Substitutions in a minibinder against an archaeal ATP-cone protein

Our starting design was a 73-residue minibinder, two helices joined by a loop, modelled against an ATP-cone domain-containing protein from a Candidatus Woesearchaeota archaeon.

Target: MFAMKKNIFQKADLLRQIAKNTLGRDCTDVEILSLFNKASSFDNGVTKTASDEVRAILSSLTAKGINANTAYKYLKMSLMPTHIKERLYGRKISTSKAFKMARDENYQKRVELENTIFEYGMKAIRGLRKCH

Starting design: MFKEILEEAKEILVFLKKIFKDNFLPEAKEWLQYAKFYVSEEEYKELKEENKKAENRVKKFLKFLEKIIEENE

In silico complex, binder last:
Amino acid sequence: MFAMKKNIFQKADLLRQIAKNTLGRDCTDVEILSLFNKASSFDNGVTKTASDEVRAILSSLTAKGINANTAYKYLKMSLMPTHIKERLYGRKISTSKAFKMARDENYQKRVELENTIFEYGMKAIRGLRKCH
Amino acid sequence: MFKEILEEAKEILVFLKKIFKDNFLPEAKEWLQYAKFYVSEEEYKELKEENKKAENRVKKFLKFLEKIIEENE
Repeated sequence: MFAMKKNIFQKADLLRQIAKNTLGRDCTDVEILSLFNKASSFDNGVTKTASDEVRAILSSLTAKGINANTAYKYLKMSLMPTHIKERLYGRKISTSKAFKMARDENYQKRVELENTIFEYGMKAIRGLRKCH
Repeated sequence: MFKEILEEAKEILVFLKKIFKDNFLPEAKEWLQYAKFYVSEEEYKELKEENKKAENRVKKFLKFLEKIIEENE
């Protein structure tokens, strides 16, 4: 079960398989995160209603002796995008902090891309205006 | 000479629209897809608004560039 800490990465594939078998379809990682988040929230009483799919996921987890909150926390770690997850390796920081650090770098990349668009666009405008 | 400059401006616009569609927009969407699982609801709303403002700035500029090009045809 999930009581064994050393198999944490192998358990992501197990949880994906549980979702696939329970729902009879493939799920994206974002969808899996959403379903297990909702299952955890319903199981612990934070939300009072749940979809048929969420209830089926929770039932499957319960049948296998897997706590929904534990599964969700595990999936947050394991399904985080690789470039963000790399910030966690060898560091004692939360997933929220890792996401925020990666966001700051991505913001700089987007600023550069926006500036490139403006620079080339303005060069084109100035070229047209010089010839008039 | 002016016709060559006008054609170059048109090619730049096509290229910048492609960068916007293929690079700028998808990267913002990827961040938003995952953000709600890792940050507070308030912080998620801030990220969403920030991305929308940046998207609108680029959209507005590309439309402006397109208008300038059309005015010189």

Both binder helices lay along a long target helix, covering Ile117, Tyr120, Ile125 and Leu128 with hydrophobic side chains. Near the loop, the binder met the target's Lys76, Phe99 and Arg103. Every structure and outcome here was predicted by computer, and none was tested experimentally. Each design was compared with the parent sequence, meaning the best one so far.

1. We began with Asn23→Arg + Phe37→Tyr + Tyr38→Met. Asn23 had grazed the target's Leu113, Phe37 had touched its Val30, Leu33 and Ser34, and Tyr38 its Lys76 and Phe99, among others. The predicted hold stayed about the same, so the parent remained. Tyr37 gained a hydrogen bond to the target's Ser34 while Met38 lost tyrosine's bonds, perhaps an even trade.

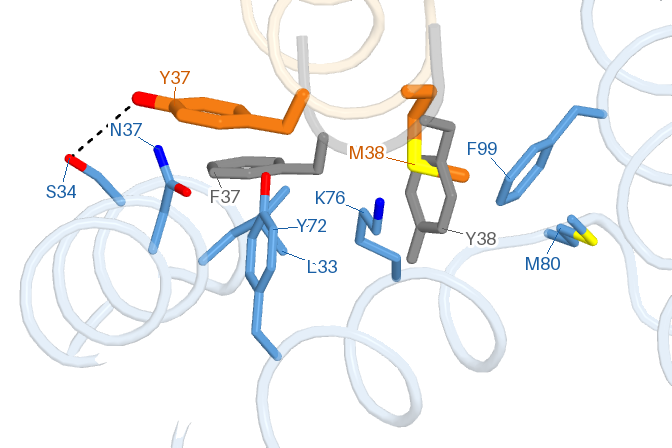
Phe37→Tyr and Tyr38→Met near the target's Ser34, Lys76 and Phe99, with old side chains gray, new ones orange and target residues blue. These views use one predicted model apiece and draw its polar contacts as dashes; the description keeps to bonds found in a majority of the models.

2. In Asn23→Phe + Asn72→His, the old asparagines had brushed the target's Leu113 and its Leu128 and His132, respectively. The pair seemed to hurt predicted binding and was dropped. His72 rested on Leu128, but Phe23 found little to touch, and the binder's Glu27 lost its salt bridge to Lys109, a possible cause.

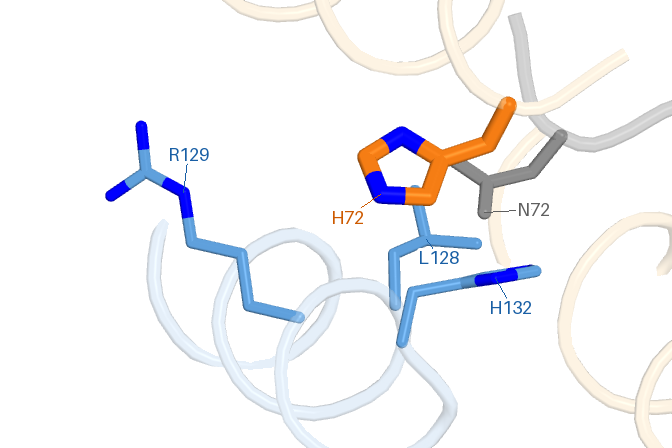
Asn72→His beside the target's Leu128, Arg129 and His132.

3. Next came Phe15→Ile + Ala35→Asp. Phe15 had no lasting target contact, and Ala35 had rested on the target's Phe99. The target was expected to find this an essentially unchanged partner, so the parent stayed. Ile15 remained off the interface, and Asp35 lay against Arg103, apparently exchanging one modest contact for another.

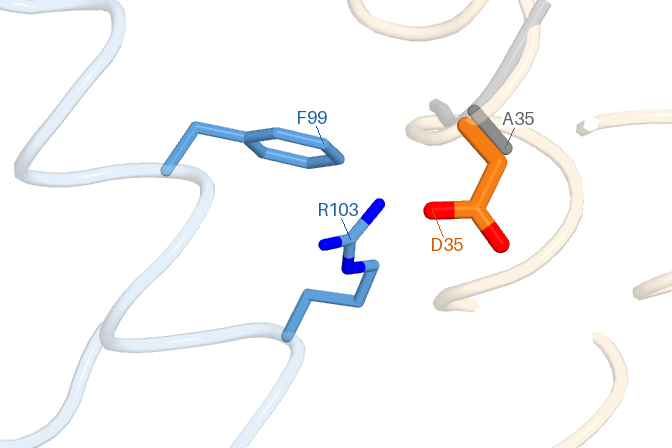
Ala35→Asp near the target's Phe99 and Arg103, with the old binder overlaid on the new pose.

4. In Glu30→Asp + Trp31→Phe, Glu30 had been free, while Trp31 had spanned the target's Ile84, Phe99, Ala102, Arg103 and Asn106. This variant won on predicted affinity and became the parent sequence. Asp30 formed a salt bridge with the target's Lys76, and Phe31 settled against Arg103, Asn106 and Tyr107. Neighbouring contacts shifted too, so the two smaller side chains may have let this end seat differently.

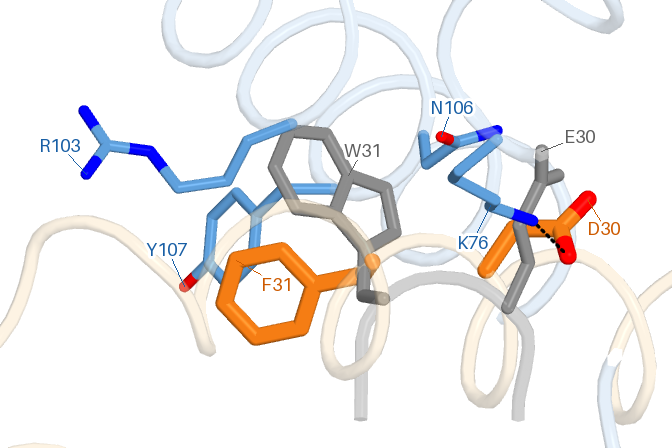
Trp31→Phe and Glu30→Asp with the target's Lys76, Arg103, Asn106 and Tyr107, the old binder overlaid on the new pose.

5. Then came Asp30→Glu + Arg57→Ser + Phe61→Met. Asp30 had paired with the target's Lys76 and Arg57 with its Glu114, while Phe61 had covered Ile117, Phe118, Gly121, Met122 and Ile125. The modelled interface weakened greatly, and the parent stayed. Both salt bridges vanished, and Met61 missed both isoleucines. Any of these losses could have contributed.

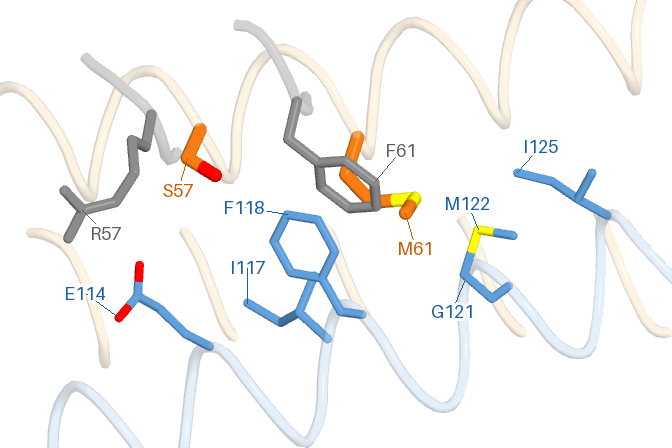
Phe61→Met and Arg57→Ser facing the target's Glu114, Ile117, Phe118 and Ile125.

6. In Asp30→Asn + Leu62→Met, Asp30 had engaged the target's Lys76 and Asn106, and Leu62 had skimmed Ile117. This design was predicted to bind more weakly and was set aside. Neither replacement kept a stable contact. Since neutral asparagine and longer glutamate both missed Lys76, position 30 probably needed both charge and short reach.

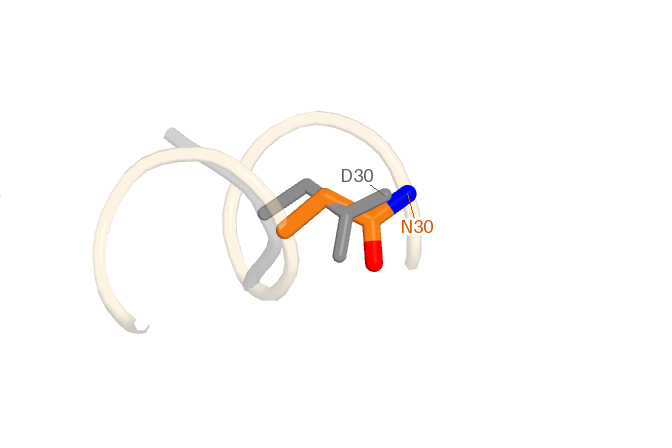
Asp30→Asn, with the old binder overlaid on the new pose and no target residue near enough to draw.

7. We moved to Ile5→Gly + Phe24→Leu + Ala35→Gly. Ile5 had touched the target's Gly127, Leu128 and Cys131, Phe24 its Arg110, Leu113 and Glu114, and Ala35 its Arg103. The predicted grip loosened, leaving the parent in place. Leu24 kept only Arg110, and the glycines hardly touched anything. Lost packing was a likely cause, and glycine also tends to destabilize helices.

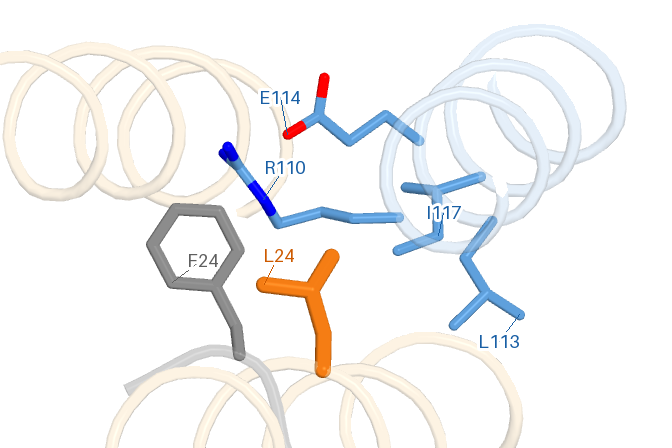
Phe24→Leu beside the target's Arg110, Leu113 and Glu114.

8. In Tyr38→Leu + Ala54→Val, Tyr38 had hydrogen-bonded to the target's Lys73 and touched Ser96 and Phe99, while Ala54 had grazed Arg110 and Glu114. The pair seemed to hurt predicted binding badly and was discarded. Leu38 lay against Lys76, Met80 and Phe99, and Val54 added nothing. Losing a polar group may have mattered, although methionine had been tolerated there in the earlier pose.

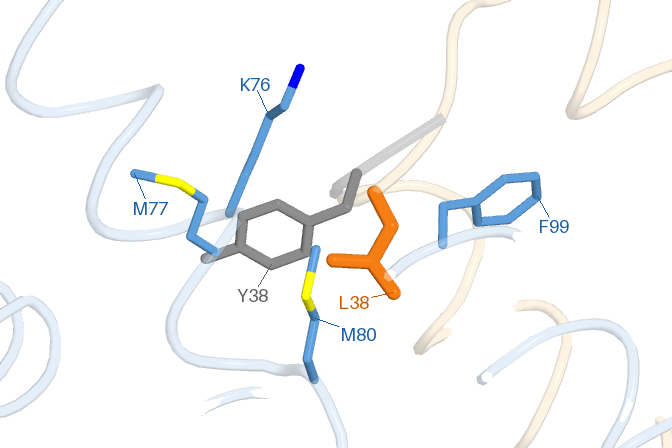
Tyr38→Leu near the target's Lys76, Met80 and Phe99, with the old binder overlaid on the new pose.

9. Next was Glu50→Val + Phe61→Arg. Glu50 had hydrogen-bonded to the target's Tyr107, and Phe61 had covered the patch around Gly121. The target was expected to find this a far looser partner, so the parent stayed. Val50 lost contact, and Arg61 reached only Phe118. A charged side chain probably suited that hydrophobic patch poorly, though Glu50's lost bond could share the blame.

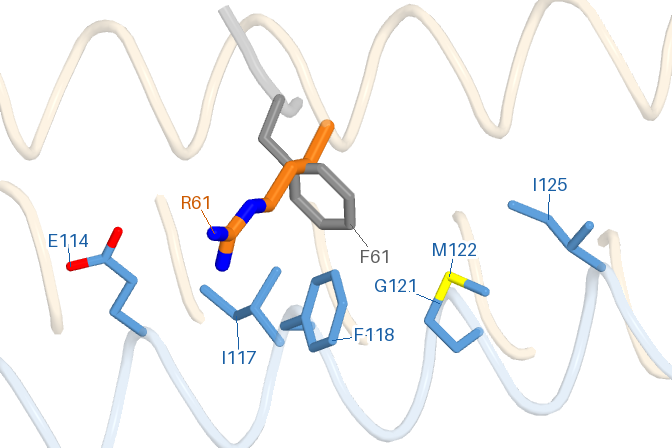
Phe61→Arg facing the target's Ile117, Phe118, Gly121 and Ile125.

10. In Glu27→Leu + Tyr34→Met + Tyr38→Asp, Glu27 had touched the target's Asn106, Lys109 and Arg110, Tyr34 had lain among Lys76, Met80, Phe99, Ala102, Arg103 and Asn106, and Tyr38 had bonded to Lys73. This variant won on predicted affinity and became the parent sequence. Leu27 and Met34 kept nearly all those neighbours, while Asp38 reached Lys100 and formed a salt bridge with Arg103. An acid plausibly suited this basic surface, but no substitution was tested alone.

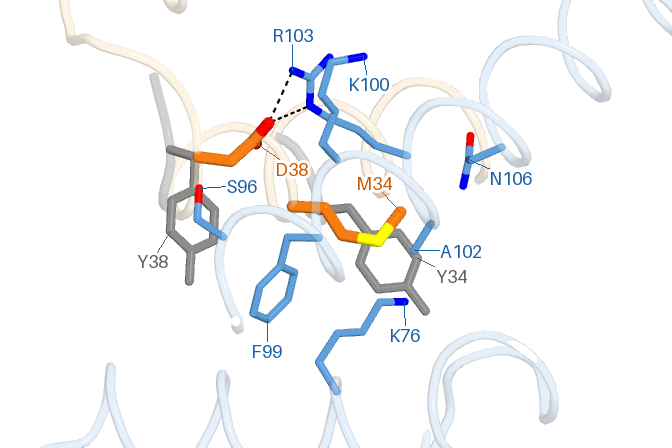
Tyr34→Met and Tyr38→Asp among the target's Lys76, Phe99, Lys100 and Arg103.

11. Then came Asn51→His + Leu65→Phe. Asn51 had hydrogen-bonded to the target's Arg110, and Leu65 had rested on Ile125. The modelled interface weakened sharply, and the parent remained. His51 traded its bond for contact with Tyr107, while Phe65 spread over Gly121, Ala124 and Ile125. The binder's Asp30 also lost its salt bridge, so the extra bulk may have disturbed the fit.

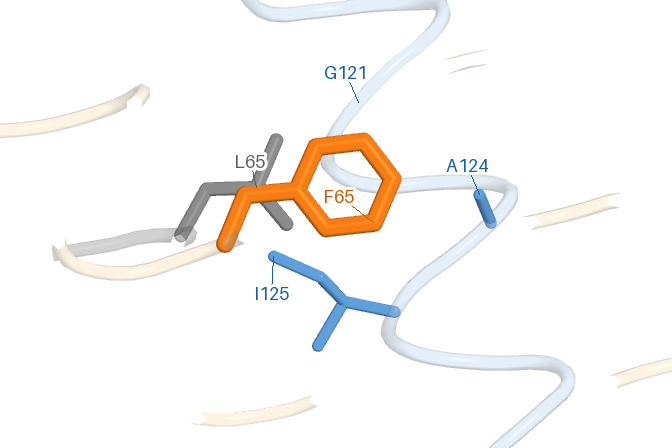
Leu65→Phe against the target's Gly121, Ala124 and Ile125.

12. In Val14→Ala + Phe64→Tyr + Ile68→Val, Val14 had been off the interface, Phe64 had touched the target's Ile125, and Ile68 had brushed Leu128. This design was predicted to bind about as strongly as the parent, which stayed. Tyr64 kept Ile125 and added a hydrogen bond to Arg129, perhaps too exposed to be worth much. The other two positions changed no contacts.

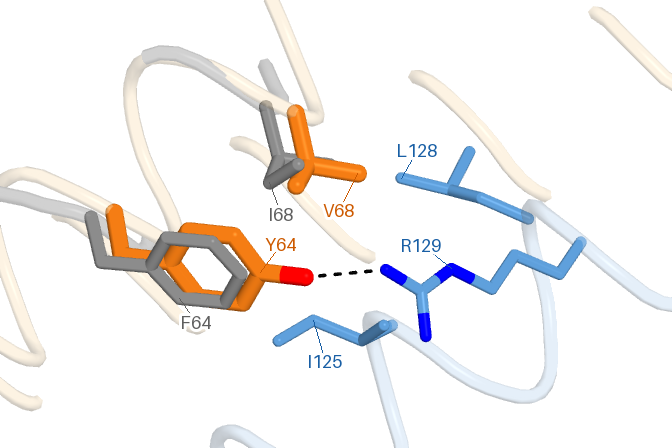
Phe64→Tyr and Ile68→Val beside the target's Ile125, Leu128 and Arg129.

13. For Ala35→Arg + Val39→Phe, both old residues had only skimmed the target's Arg103. The predicted hold became much looser, and the pair was dropped. Phe39 leaned on Arg103, Arg35 found no partner, and the binder's Met34 lost Phe99. Added bulk and positive charge may have unsettled this basic corner.

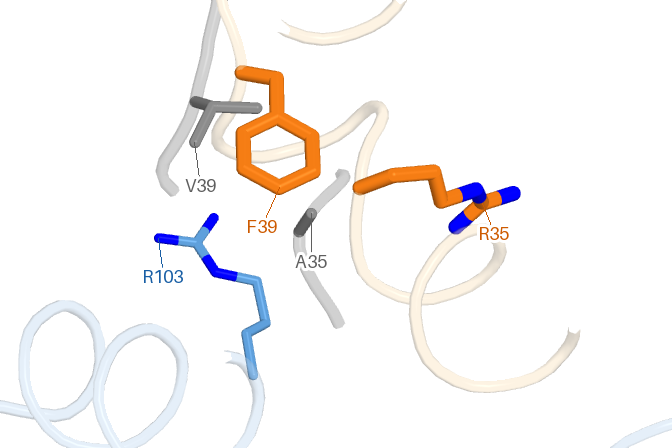
Val39→Phe and Ala35→Arg near the target's Arg103.

14. In Phe24→Tyr + Leu27→Ile + Val58→Asn, Phe24 had touched the target's Arg110, Leu113 and Glu114, Leu27 its Asn106, Lys109 and Arg110, and Val58 its Glu114 and Ile117. The set seemed to matter little for predicted binding, so the parent stayed. Tyr24 added a hydrogen bond to Glu114, and Ile27 kept most of its neighbours. That perhaps offset Asn58's thinner contact and the loss of the binder's Arg57 salt bridge.

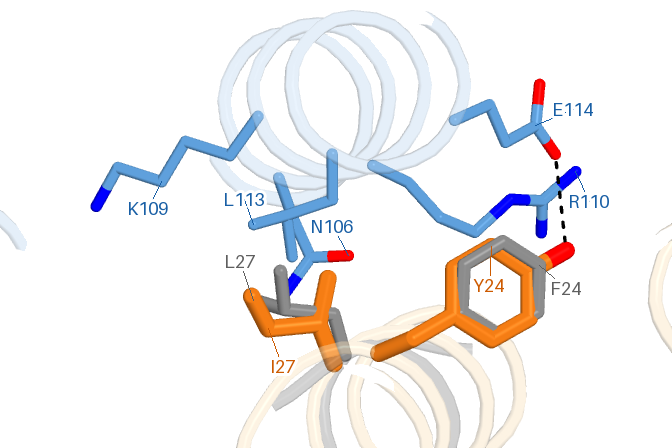
Leu27→Ile and Phe24→Tyr along the target's Asn106, Arg110, Leu113 and Glu114.

15. Next came Phe37→Thr + Arg57→Tyr. Phe37 had nestled among the target's Asn69, Tyr72, Lys73 and Phe99, and Arg57 had paired with Glu114. The target was expected to find this a much looser partner, and the parent remained. Thr37 merely grazed Lys76, and Tyr57 lost contact. Since design 14 had tolerated losing that salt bridge, the missing ring was the likelier cause.

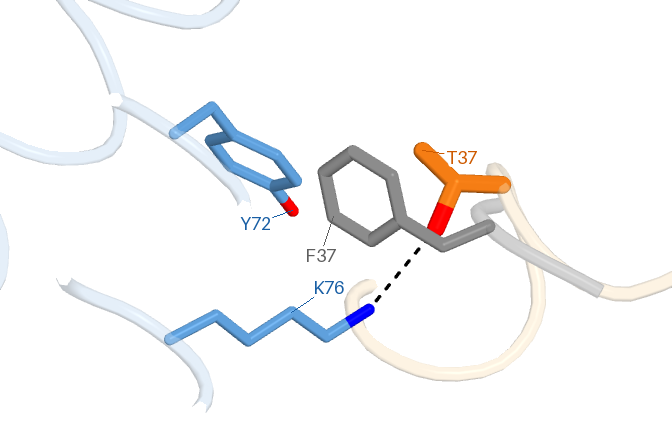
Phe37→Thr near the target's Tyr72 and Lys76, with the old binder overlaid on the new pose.

16. In Ile19→Val + Leu27→Ala + Val39→Lys, Ile19 had touched the target's Ile117, Leu27 its Asn106, Lys109 and Arg110, and Val39 had brushed Arg103. This variant lost on predicted affinity and was not kept. Val19 retained Ile117, but Ala27 lost Asn106, and Lys39 put a positive charge beside Arg103. Repulsion and reduced packing were both plausible causes.

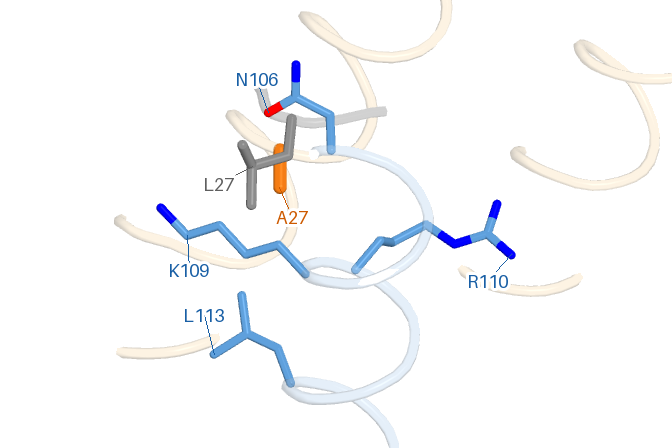
Leu27→Ala beside the target's Asn106, Lys109 and Arg110.

The best overall was design 10, carrying Glu27→Leu + Glu30→Asp + Trp31→Phe + Tyr34→Met + Tyr38→Asp. It was predicted to bind far better than the start, with a confidently modelled interface.

Final design: MFKEILEEAKEILVFLKKIFKDNFLPLAKDFLQMAKFDVSEEEYKELKEENKKAENRVKKFLKFLEKIIEENE

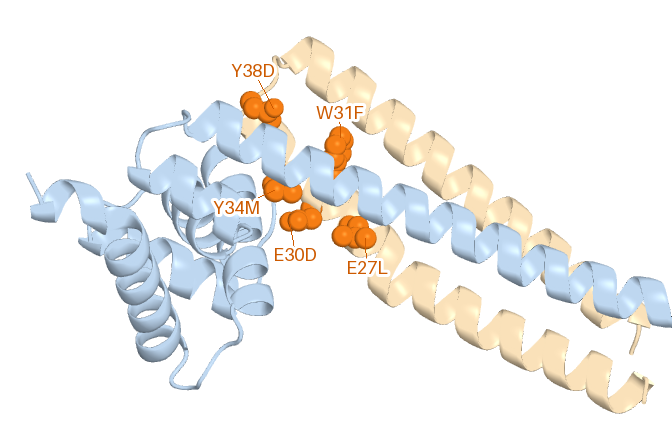
The final complex, with the target pale blue, the binder pale orange and side chains that differ from the start as orange spheres.

So what did this target want? Along its hydrophobic stretch from Ile117 to Leu128, the predictions favored keeping the binder's nonpolar face, including Ile5, Phe61 and Leu65. They favored an aromatic ring at binder positions 24 and 37, leucine or isoleucine at 27, and Phe31 and Met34 against the target's Arg103. For the basic surface they favored short acids, with Asp30 facing Lys76 and Asp38 facing Arg103, and they retained Asn51's bond to Arg110.

They disfavored designs that put glycine in the first helix, replaced Phe61, enlarged positions 51 and 65, or brought positive charge near the target's Arg103. Because substitutions always came in groups, each preference remained an inference.